User: The feature that catches my eye on this target, a putative transcriptional regulator from Bacteria, is a glutamate sitting among greasy isoleucines and valines. I have a 72-residue minibinder against that site.
Target sequence: MLIAEVSQKYDITADTLRYYERIGLIPPVNRNASGIRDYTEEDCNWVHFIKCMRNAGLSIEVLVGYVTMFQQGNSTIKARKELLIEQRSQLAEKIKEMQQTLERLDKKICNL
Starting binder: MSLKEVEEAVRKLAKEKGLSTAEFAEAFGKAIKKVRAKGDGDDYENYSFDEEKVLEAAYKEIEKMAEEKKKQ

Predicted complex (target, then binder):
Amino acid sequence: MLIAEVSQKYDITADTLRYYERIGLIPPVNRNASGIRDYTEEDCNWVHFIKCMRNAGLSIEVLVGYVTMFQQGNSTIKARKELLIEQRSQLAEKIKEMQQTLERLDKKICNL
Amino acid sequence: MSLKEVEEAVRKLAKEKGLSTAEFAEAFGKAIKKVRAKGDGDDYENYSFDEEKVLEAAYKEIEKMAEEKKKQ
């Protein structure tokens, strides 16, 4: 899948996709015989994962650290798991706060 | 020096400073992003040079994070 299709499918500009690869947010994308980036299914799964995590509020820096550790192989499995558990806990706390805010809005609306 | 050796060294320092795994990952990722953000493809192909810059930047971030924790 070429970068234009990936850009349209995930609603991420081609420049942003190249930037993500450059800074290590997405693993290196192979190039075909013509020297053009050719995204595999695995590459697209990374794009989707990064988009989801960014939308959930995870920092670019934490995600670059995760992807870089992933590329080191099995020696980082424990550290990667610990990182994801920590991020999950922070996200769970944010969800609780958002639910409380939603309840406050409901009460405000109800009391009008 | 390989990026793997950099990761191991930075993680060791972060642990010695009492930082969490998330704080390590943030410092490490910030260093990589800082070194690679300009899009200088010629420089990142110099594996040894890029890794040393990542190490230096990551150590600086770890020290900064550790100092901020002491103020709490």
The glutamate is E61. What faces it at the start?

Reply: The binder's K33, on helix 2, forms a salt bridge with E61 and also touches I23 and I60, while K30 lies against E61 too. Around them, the binder's F28 and I32 meet the target's T68, and T21 sits by A79, E82 and L83. Both the structures and the outcomes here are computed: each result is a predicted change in binding, not a measurement. The starting design is our first reference.

User: Trial 1 makes three mutations: E to A at position 26, A to L at position 37 and G to E at position 41. What do the old residues do?

Reply: On helix 2, E26 lies against the target's V62 and A37 only grazes R22 and I23. G41, in the loop after that helix, has no lasting contact. The triple mutant is predicted to bind better, so all three mutations carry forward. L37 now reaches Y19 and I23, and its backbone hydrogen-bonds to R22, as does that of G39. E41 forms a salt bridge with R22, while A26 has little contact. Added greasy surface and an opposite charge for R22 probably help, but the trial cannot divide the credit.

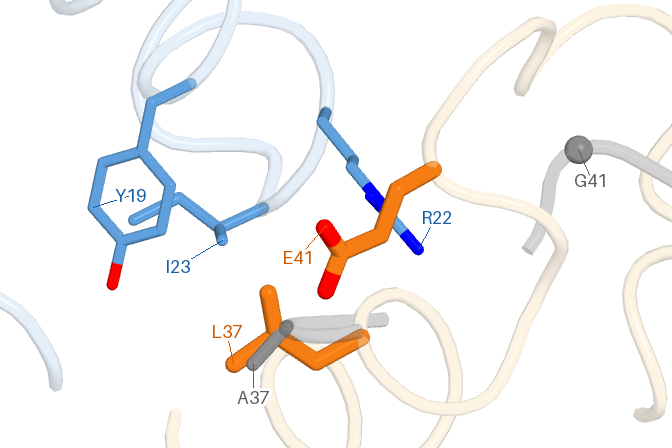
Trial 1, A to L at position 37 and G to E at position 41, near the target's Y19, R22 and I23 (old side chains gray, new ones orange, target residues blue). In every panel, a dashed line is a polar contact in that particular model; the text counts only contacts that most of the models share.

User: Trial 2 changes L to F at position 3, E to Q at position 7 and E to A at position 41. What is at stake?

Reply: L3 and E7 are on helix 1. L3 rests on the target's T68, E7 makes slight contact with M69 and T76, and E41 holds its salt bridge with R22. This version is predicted to bind far worse, and the reference stays. The model gives no trustworthy placement, so there are no new contacts to read. Two negative charges disappear, one of them R22's partner, which may contribute, but the three effects can't be separated.

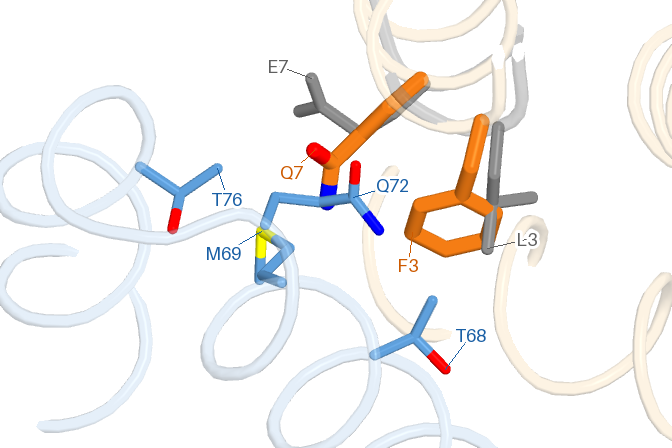
Trial 2, L to F at position 3 and E to Q at position 7, laid onto the earlier design's pose beside the target's T68, M69, Q72 and T76.

User: In trial 3, position 26 goes from A to E, position 37 from L to A, and position 51, on helix 3, from E to L. Does the target notice?

Reply: A26 has only faint contact with E61 and V62, L37 covers Y19 and I23, and E51 touches nothing steadily. The prediction is worse binding, so the reference keeps A26, L37 and E51. No reliable interface emerges for the variant. Two of these mutations undo changes from trial 1, and losing L37's greasy surface is a plausible cost, as is placing a negative charge near E61. Which matters more is unresolved.

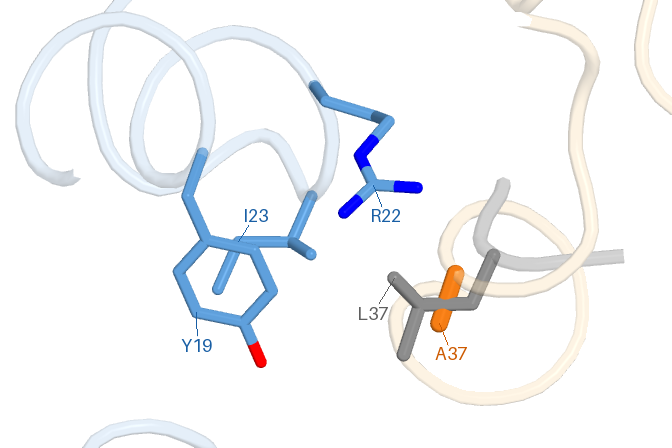
Trial 3, L to A at position 37, near the target's Y19, R22 and I23.

User: Trial 4 combines T to R at position 21, E to D at position 41 and E to W at position 45. An arginine near E82 sounds attractive. What does it replace?

Reply: T21, at the start of helix 2, hydrogen-bonds to E82 and also touches L83. In the loop, E41 pairs with R22 and E45 with the target's R31. Despite the appealing charge match, the combination is predicted to bind worse, and the reference is unchanged. Its modelled pose is too uncertain to show whether R21 meets E82 at all. Swapping E45 for tryptophan removes a charge that suits R31, one possible cost among three.

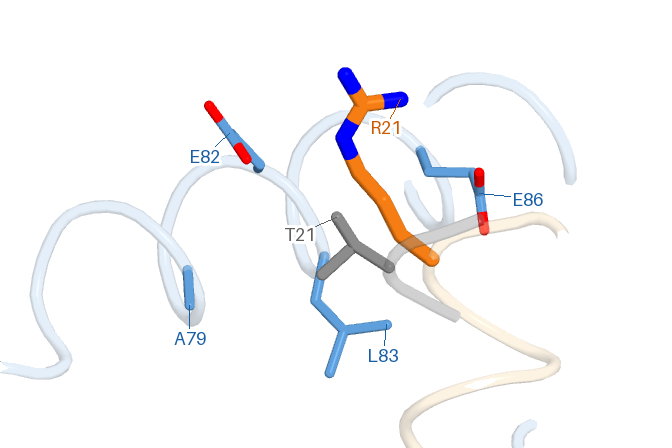
Trial 4, T to R at position 21, near the target's A79, E82, L83 and E86.

User: Trial 5 is a single mutation, K to E at position 4, which reverses a charge. What does K4 contribute?

Reply: K4 is near the start of helix 1, and its contact is a hydrogen bond from its backbone to the target's Q72. The mutant is predicted to bind about as well as the reference, which therefore stays. E4 hydrogen-bonds to S75 instead, L3's backbone takes up the bond to Q72, and E7 now rests on Q72. One polar contact seems to stand in for another, a likely reason for the even result.

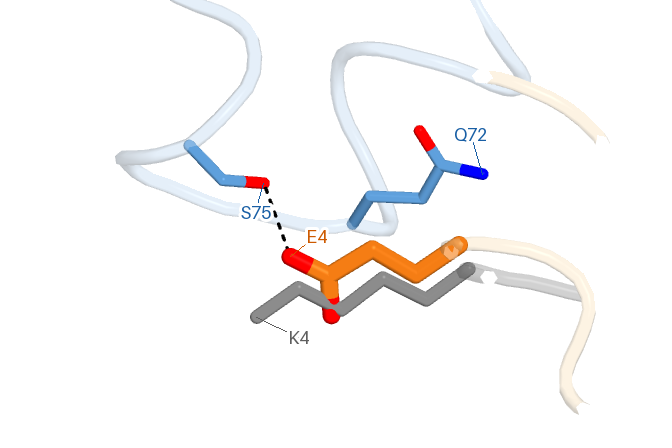
Trial 5, K to E at position 4, near the target's Q72 and S75.

User: Trial 6 turns K into Q at position 30, on helix 2. They are similar in length, so is the charge important?

Reply: K30 lies against E61, the glutamate we started with. Without its charge, the design is predicted to bind far worse, and K30 stays in the reference. The model cannot place the mutant confidently, so its contacts are unknown. The likely reason is electrostatic: glutamine is polar but neutral, and offers E61 no opposite charge.

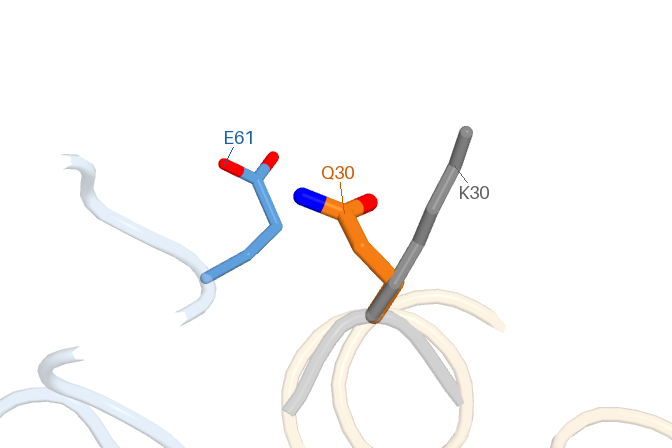
Trial 6, K to Q at position 30, laid onto the earlier design's pose beside the target's E61.

User: Trial 7 returns to position 4, this time K to M. If only the backbone bonds to Q72, shouldn't any side chain do?

Reply: That is a fair guess, but the mutant is predicted to bind worse, and K4 remains. The interface is not resolved well enough to say whether the backbone bond survives. Methionine is greasy, whereas the neighboring Q72 and S75 are polar, so a poor match in polarity may be part of the cause.

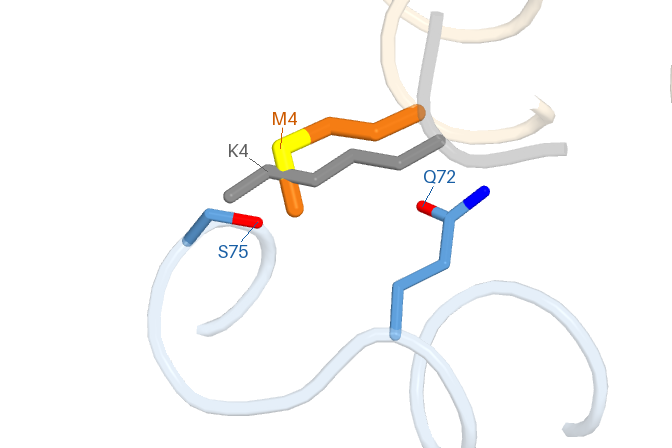
Trial 7, K to M at position 4, near the target's Q72 and S75.

User: Trial 8 puts M at position 7 in place of E. With the target's M69 close by, would a greasy residue fit?

Reply: E7 makes only light contact with M69 and T76, so there seems little to lose. Yet M7 is predicted to bind far worse, and the reference keeps E7. No dependable pose supports a contact between the two methionines. Losing the negative charge may matter, but E7's modest contacts don't explain so large a drop.

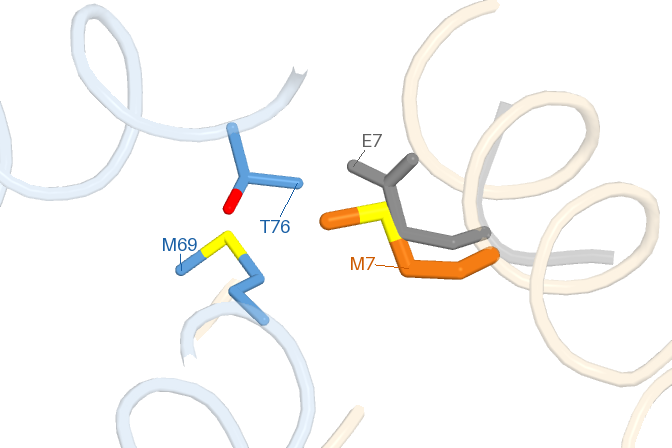
Trial 8, E to M at position 7, laid onto the earlier design's pose beside the target's M69 and T76.

User: Trial 9 changes E to K at position 45, in the loop. Doesn't that put a positive charge beside another one?

Reply: It does: E45 forms a salt bridge with the target's R31, and K45 would face it with a like charge. Even so, the predicted binding is about the same, and E45 stays in the reference. K45 does sit near R31, and E41 loses its contact and salt bridge with R22. Perhaps these charge pairs at the edge add little, though the contacts alone would suggest a loss.

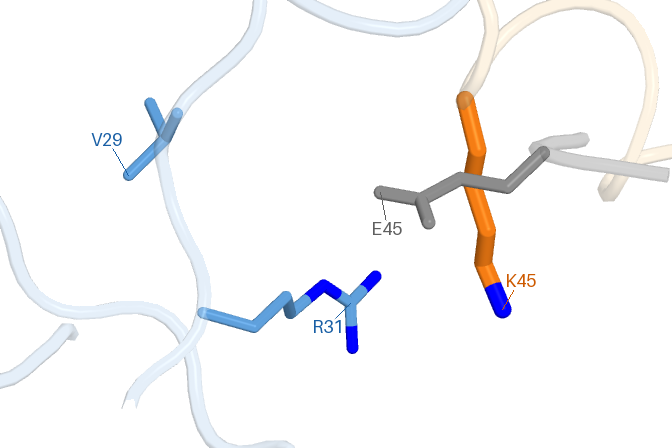
Trial 9, E to K at position 45, near the target's V29 and R31.

User: Trial 10 tries H at position 4 instead of K. It is polar, so does it suit Q72 and S75?

Reply: Polarity is not enough here. With K4's backbone bond to Q72 as the starting point, H4 is predicted to bind far worse, and K4 stays. The mutant's pose is not trustworthy, and the known contacts don't explain why histidine fares so much worse than glutamate does at this position.

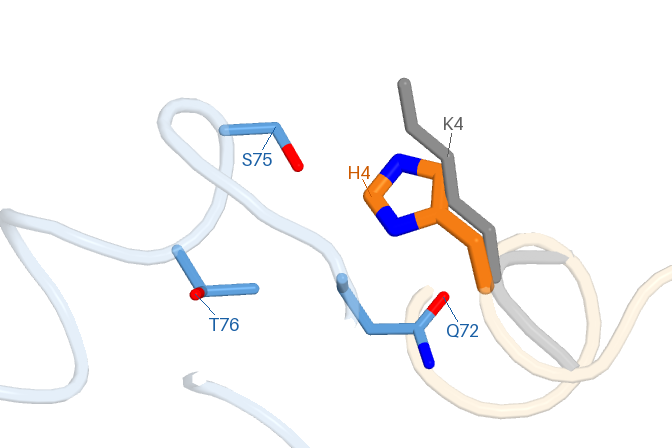
Trial 10, K to H at position 4, laid onto the earlier design's pose beside the target's Q72, S75 and T76.

User: Trial 11 swaps I for L at position 32, on helix 2. Both are greasy and equal in size. Can that matter?

Reply: I32 sits against the target's V64 and T68. Its replacement by leucine is predicted to bind far worse, so I32 remains. The modelled complex is too uncertain to show where L32 goes. Since size and greasiness are matched, the side chain's shape is the obvious suspect, but that is only an inference.

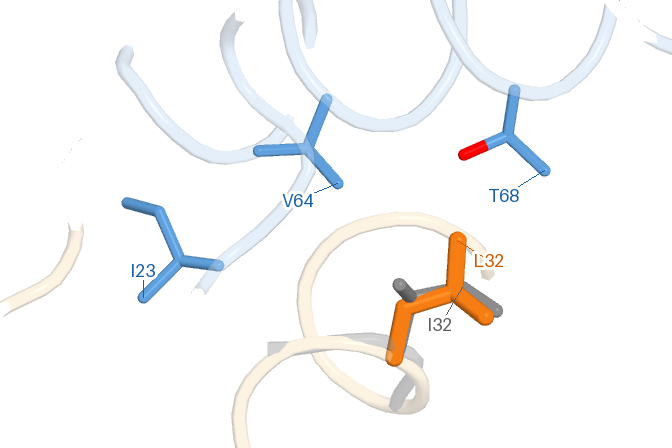
Trial 11, I to L at position 32, laid onto the earlier design's pose beside the target's I23, V64 and T68.

User: Trial 12 makes T21 an I. Wouldn't that throw away the hydrogen bond to E82?

Reply: Yes, the bond goes, along with threonine's polar group. Still, the mutant is predicted to bind far better, and I21 joins the reference. It rests on E82, L83 and E86, whereas T21 touched only the first two. This is a single mutation, so the predicted gain belongs to it. A larger greasy side chain next to L83 probably outweighs the lost hydrogen bond.

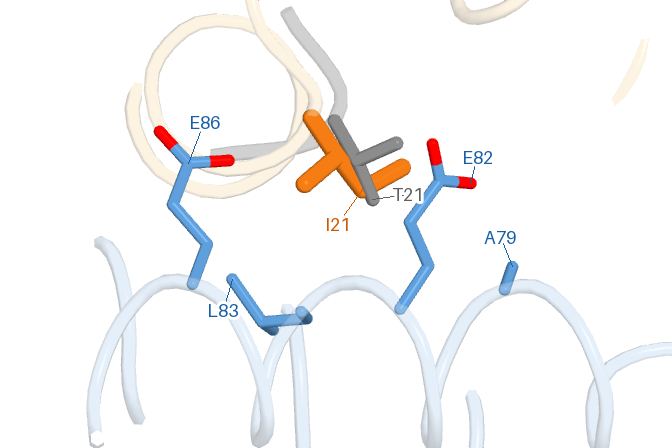
Trial 12, T to I at position 21, near the target's A79, E82, L83 and E86.

User: Trial 13 changes three helix 2 residues: I to N at position 21, A to L at position 22 and I to V at position 32. What do they touch beforehand?

Reply: I21 covers E82, L83 and E86. A22 hydrogen-bonds to E86 through its backbone, and I32 meets V64 and T68. Together the mutations are predicted to bind worse, and none is kept. N21 retains only a backbone bond to E86, and V32 touches V64 but not T68. L22 gains contact with L83, E86, Q87 and Q90, while the binder's R11 loses A79. The lost greasy contact at positions 21 and 32 may outweigh L22's gains, but the combination hides each share.

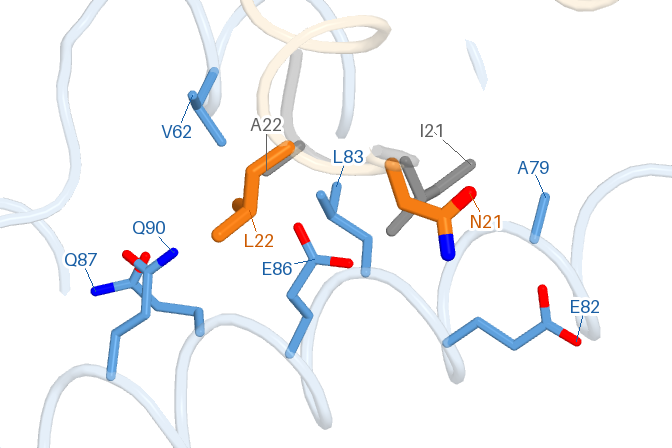
Trial 13, I to N at position 21 and A to L at position 22, near the target's V62, A79, E82, L83, E86, Q87 and Q90.

User: Trial 14 cuts K33 back to A. That removes the salt bridge with E61, doesn't it?

Reply: It does, leaving only the contact with I23. The mutant is predicted to bind far worse, so K33 stays. A33 still touches I23, but nothing at this position now answers E61's charge, and the binder's R36 loses its contact with R22. The missing salt bridge is the likely reason.

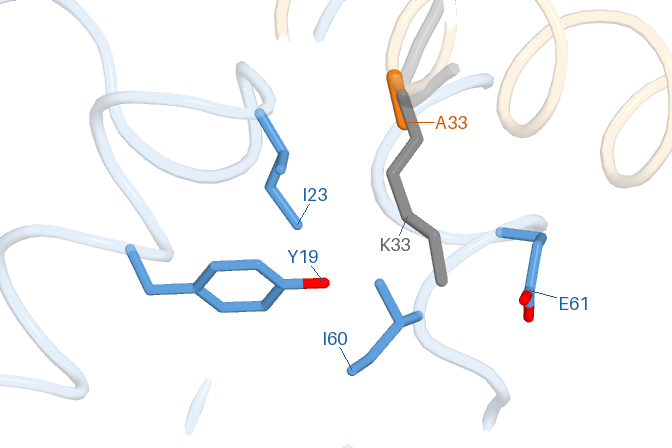
Trial 14, K to A at position 33, near the target's Y19, I23, I60 and E61.

User: Trial 15 puts R at position 21 in place of I, and D at both 44 and 45, replacing Y and E. Could R21 pair with the glutamates now?

Reply: The old I21 touches E82, L83 and E86; in the loop, Y44 lies against E21 and E45 has no lasting partner. R21 does form a salt bridge with E82, and its backbone bonds to E86. Nevertheless, the triple mutant is predicted to bind worse, and the reference holds. D44 loses E21, D45 gains nothing, K4 picks up S75, and R36 leaves R22. The new salt bridge may not repay the lost greasy contact and Y44's contact, though the causes remain mixed.

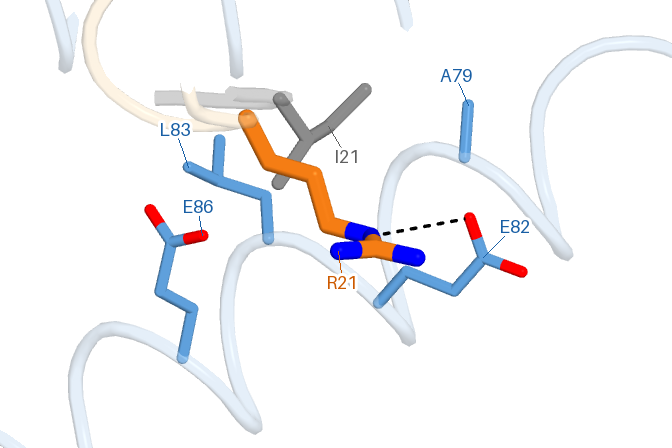
Trial 15, I to R at position 21, near the target's A79, E82, L83 and E86.

User: Trial 16 is a small one: A to S at position 22. What can one hydroxyl do?

Reply: A22 offers only its backbone bond to E86. S22 is predicted to bind better, and becomes part of the reference. The backbone bond persists, and the side chain adds hydrogen bonds to E86 and Q87. A small polar group beside two polar residues is a likely reason, and here the mutation stands alone.

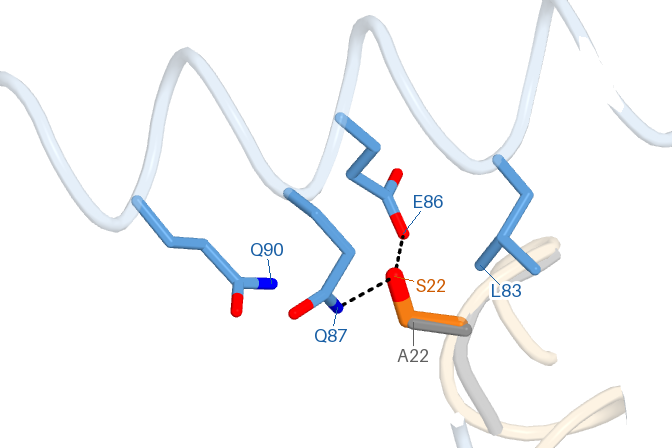
Trial 16, A to S at position 22, near the target's L83, E86, Q87 and Q90.

User: Trial 17 repeats K to A at position 33, now with S22 present. Same answer?

Reply: No. K33 again touches I23 and holds the salt bridge with E61, yet this time the mutant is predicted to bind about as well as the reference, which keeps K33. A33 stays against I23, the salt bridge is gone, and the binder's A25 loses V62. S22's added bonds might make up for the loss, but the contacts don't establish that. The value of K33 thus seems to depend on its surroundings.

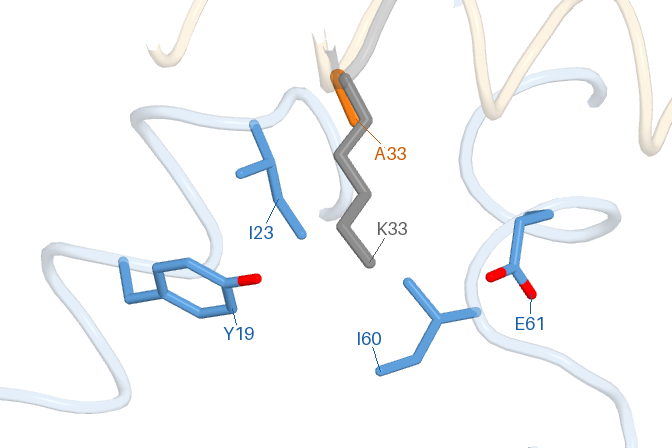
Trial 17, K to A at position 33, near the target's Y19, I23, I60 and E61.

User: Trial 18 reverses the charge at position 7, from E to R. What is E7 touching now?

Reply: It rests on M69 and Q72. R7 is predicted to bind far worse, and E7 stays. The mutant has no clear pose, so its contacts are unknown. A negative charge appears to suit this position, although no charged partner on the target is seen to explain it.

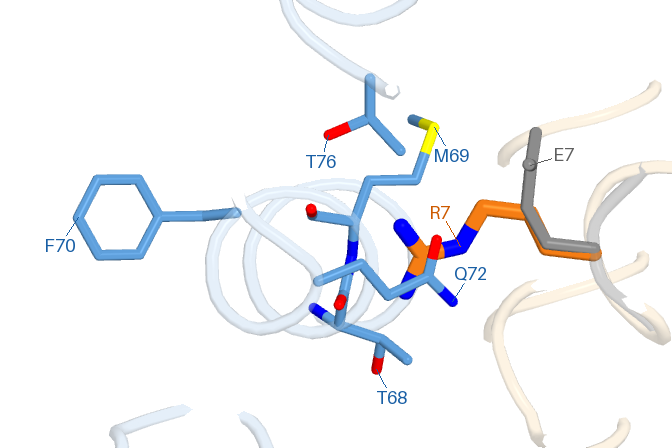
Trial 18, E to R at position 7, laid onto the earlier design's pose beside the target's T68, M69, F70, Q72 and T76.

User: Where does that leave the design?

Reply: The overall best is the design from trial 16. It differs from the start by I21, S22, A26, L37 and E41, and is predicted to bind far better than the start.
Final binder: MSLKEVEEAVRKLAKEKGLSISEFAAAFGKAIKKVRLKGDEDDYENYSFDEEKVLEAAYKEIEKMAEEKKKQ

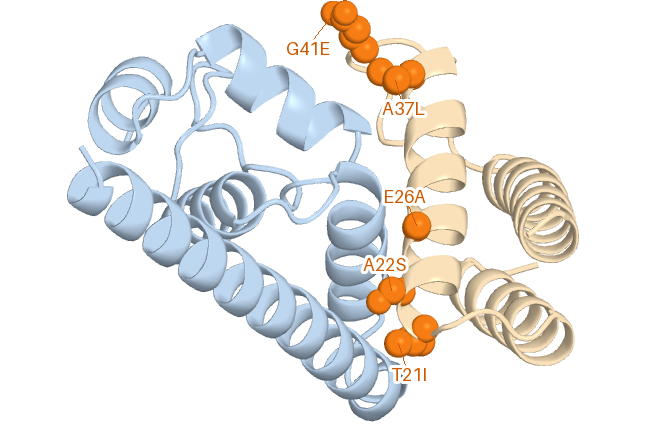
The whole final complex, with the target pale blue, the binder pale orange, and the side chains that differ from the start shown as orange spheres.

User: So what does this target want from a binder?

Reply: The predictions favor a helix 2 that carries most of the interface. Position 21 wants a greasy side chain against L83, E82 and E86: isoleucine does far better than threonine, while asparagine and arginine appear only in losing combinations. Next to it, position 22 favors small, polar serine, near E86 and Q87; leucine's one trial is a mixed one. Position 32 favors isoleucine against V64 and T68, and even leucine is a poor substitute.

For E61, the predictions favor a lysine at position 30 and, less consistently, at position 33, where alanine is costly in one reference and neutral in another. L37 near Y19 and I23, E41 facing R22 and A26 near V62 arrive together, so their separate worth is unproven, and E41's contacts can vanish without a predicted loss.

On helix 1, the predictions favor keeping E7, since glutamine, methionine and arginine all accompany large losses, glutamine only in a combination. Position 4 tolerates lysine or glutamate, but not methionine or histidine. The things to avoid are neutralizing the charge that faces E61, trading greasy contact for polarity at position 21, and assuming that a new salt bridge must pay for what it replaces.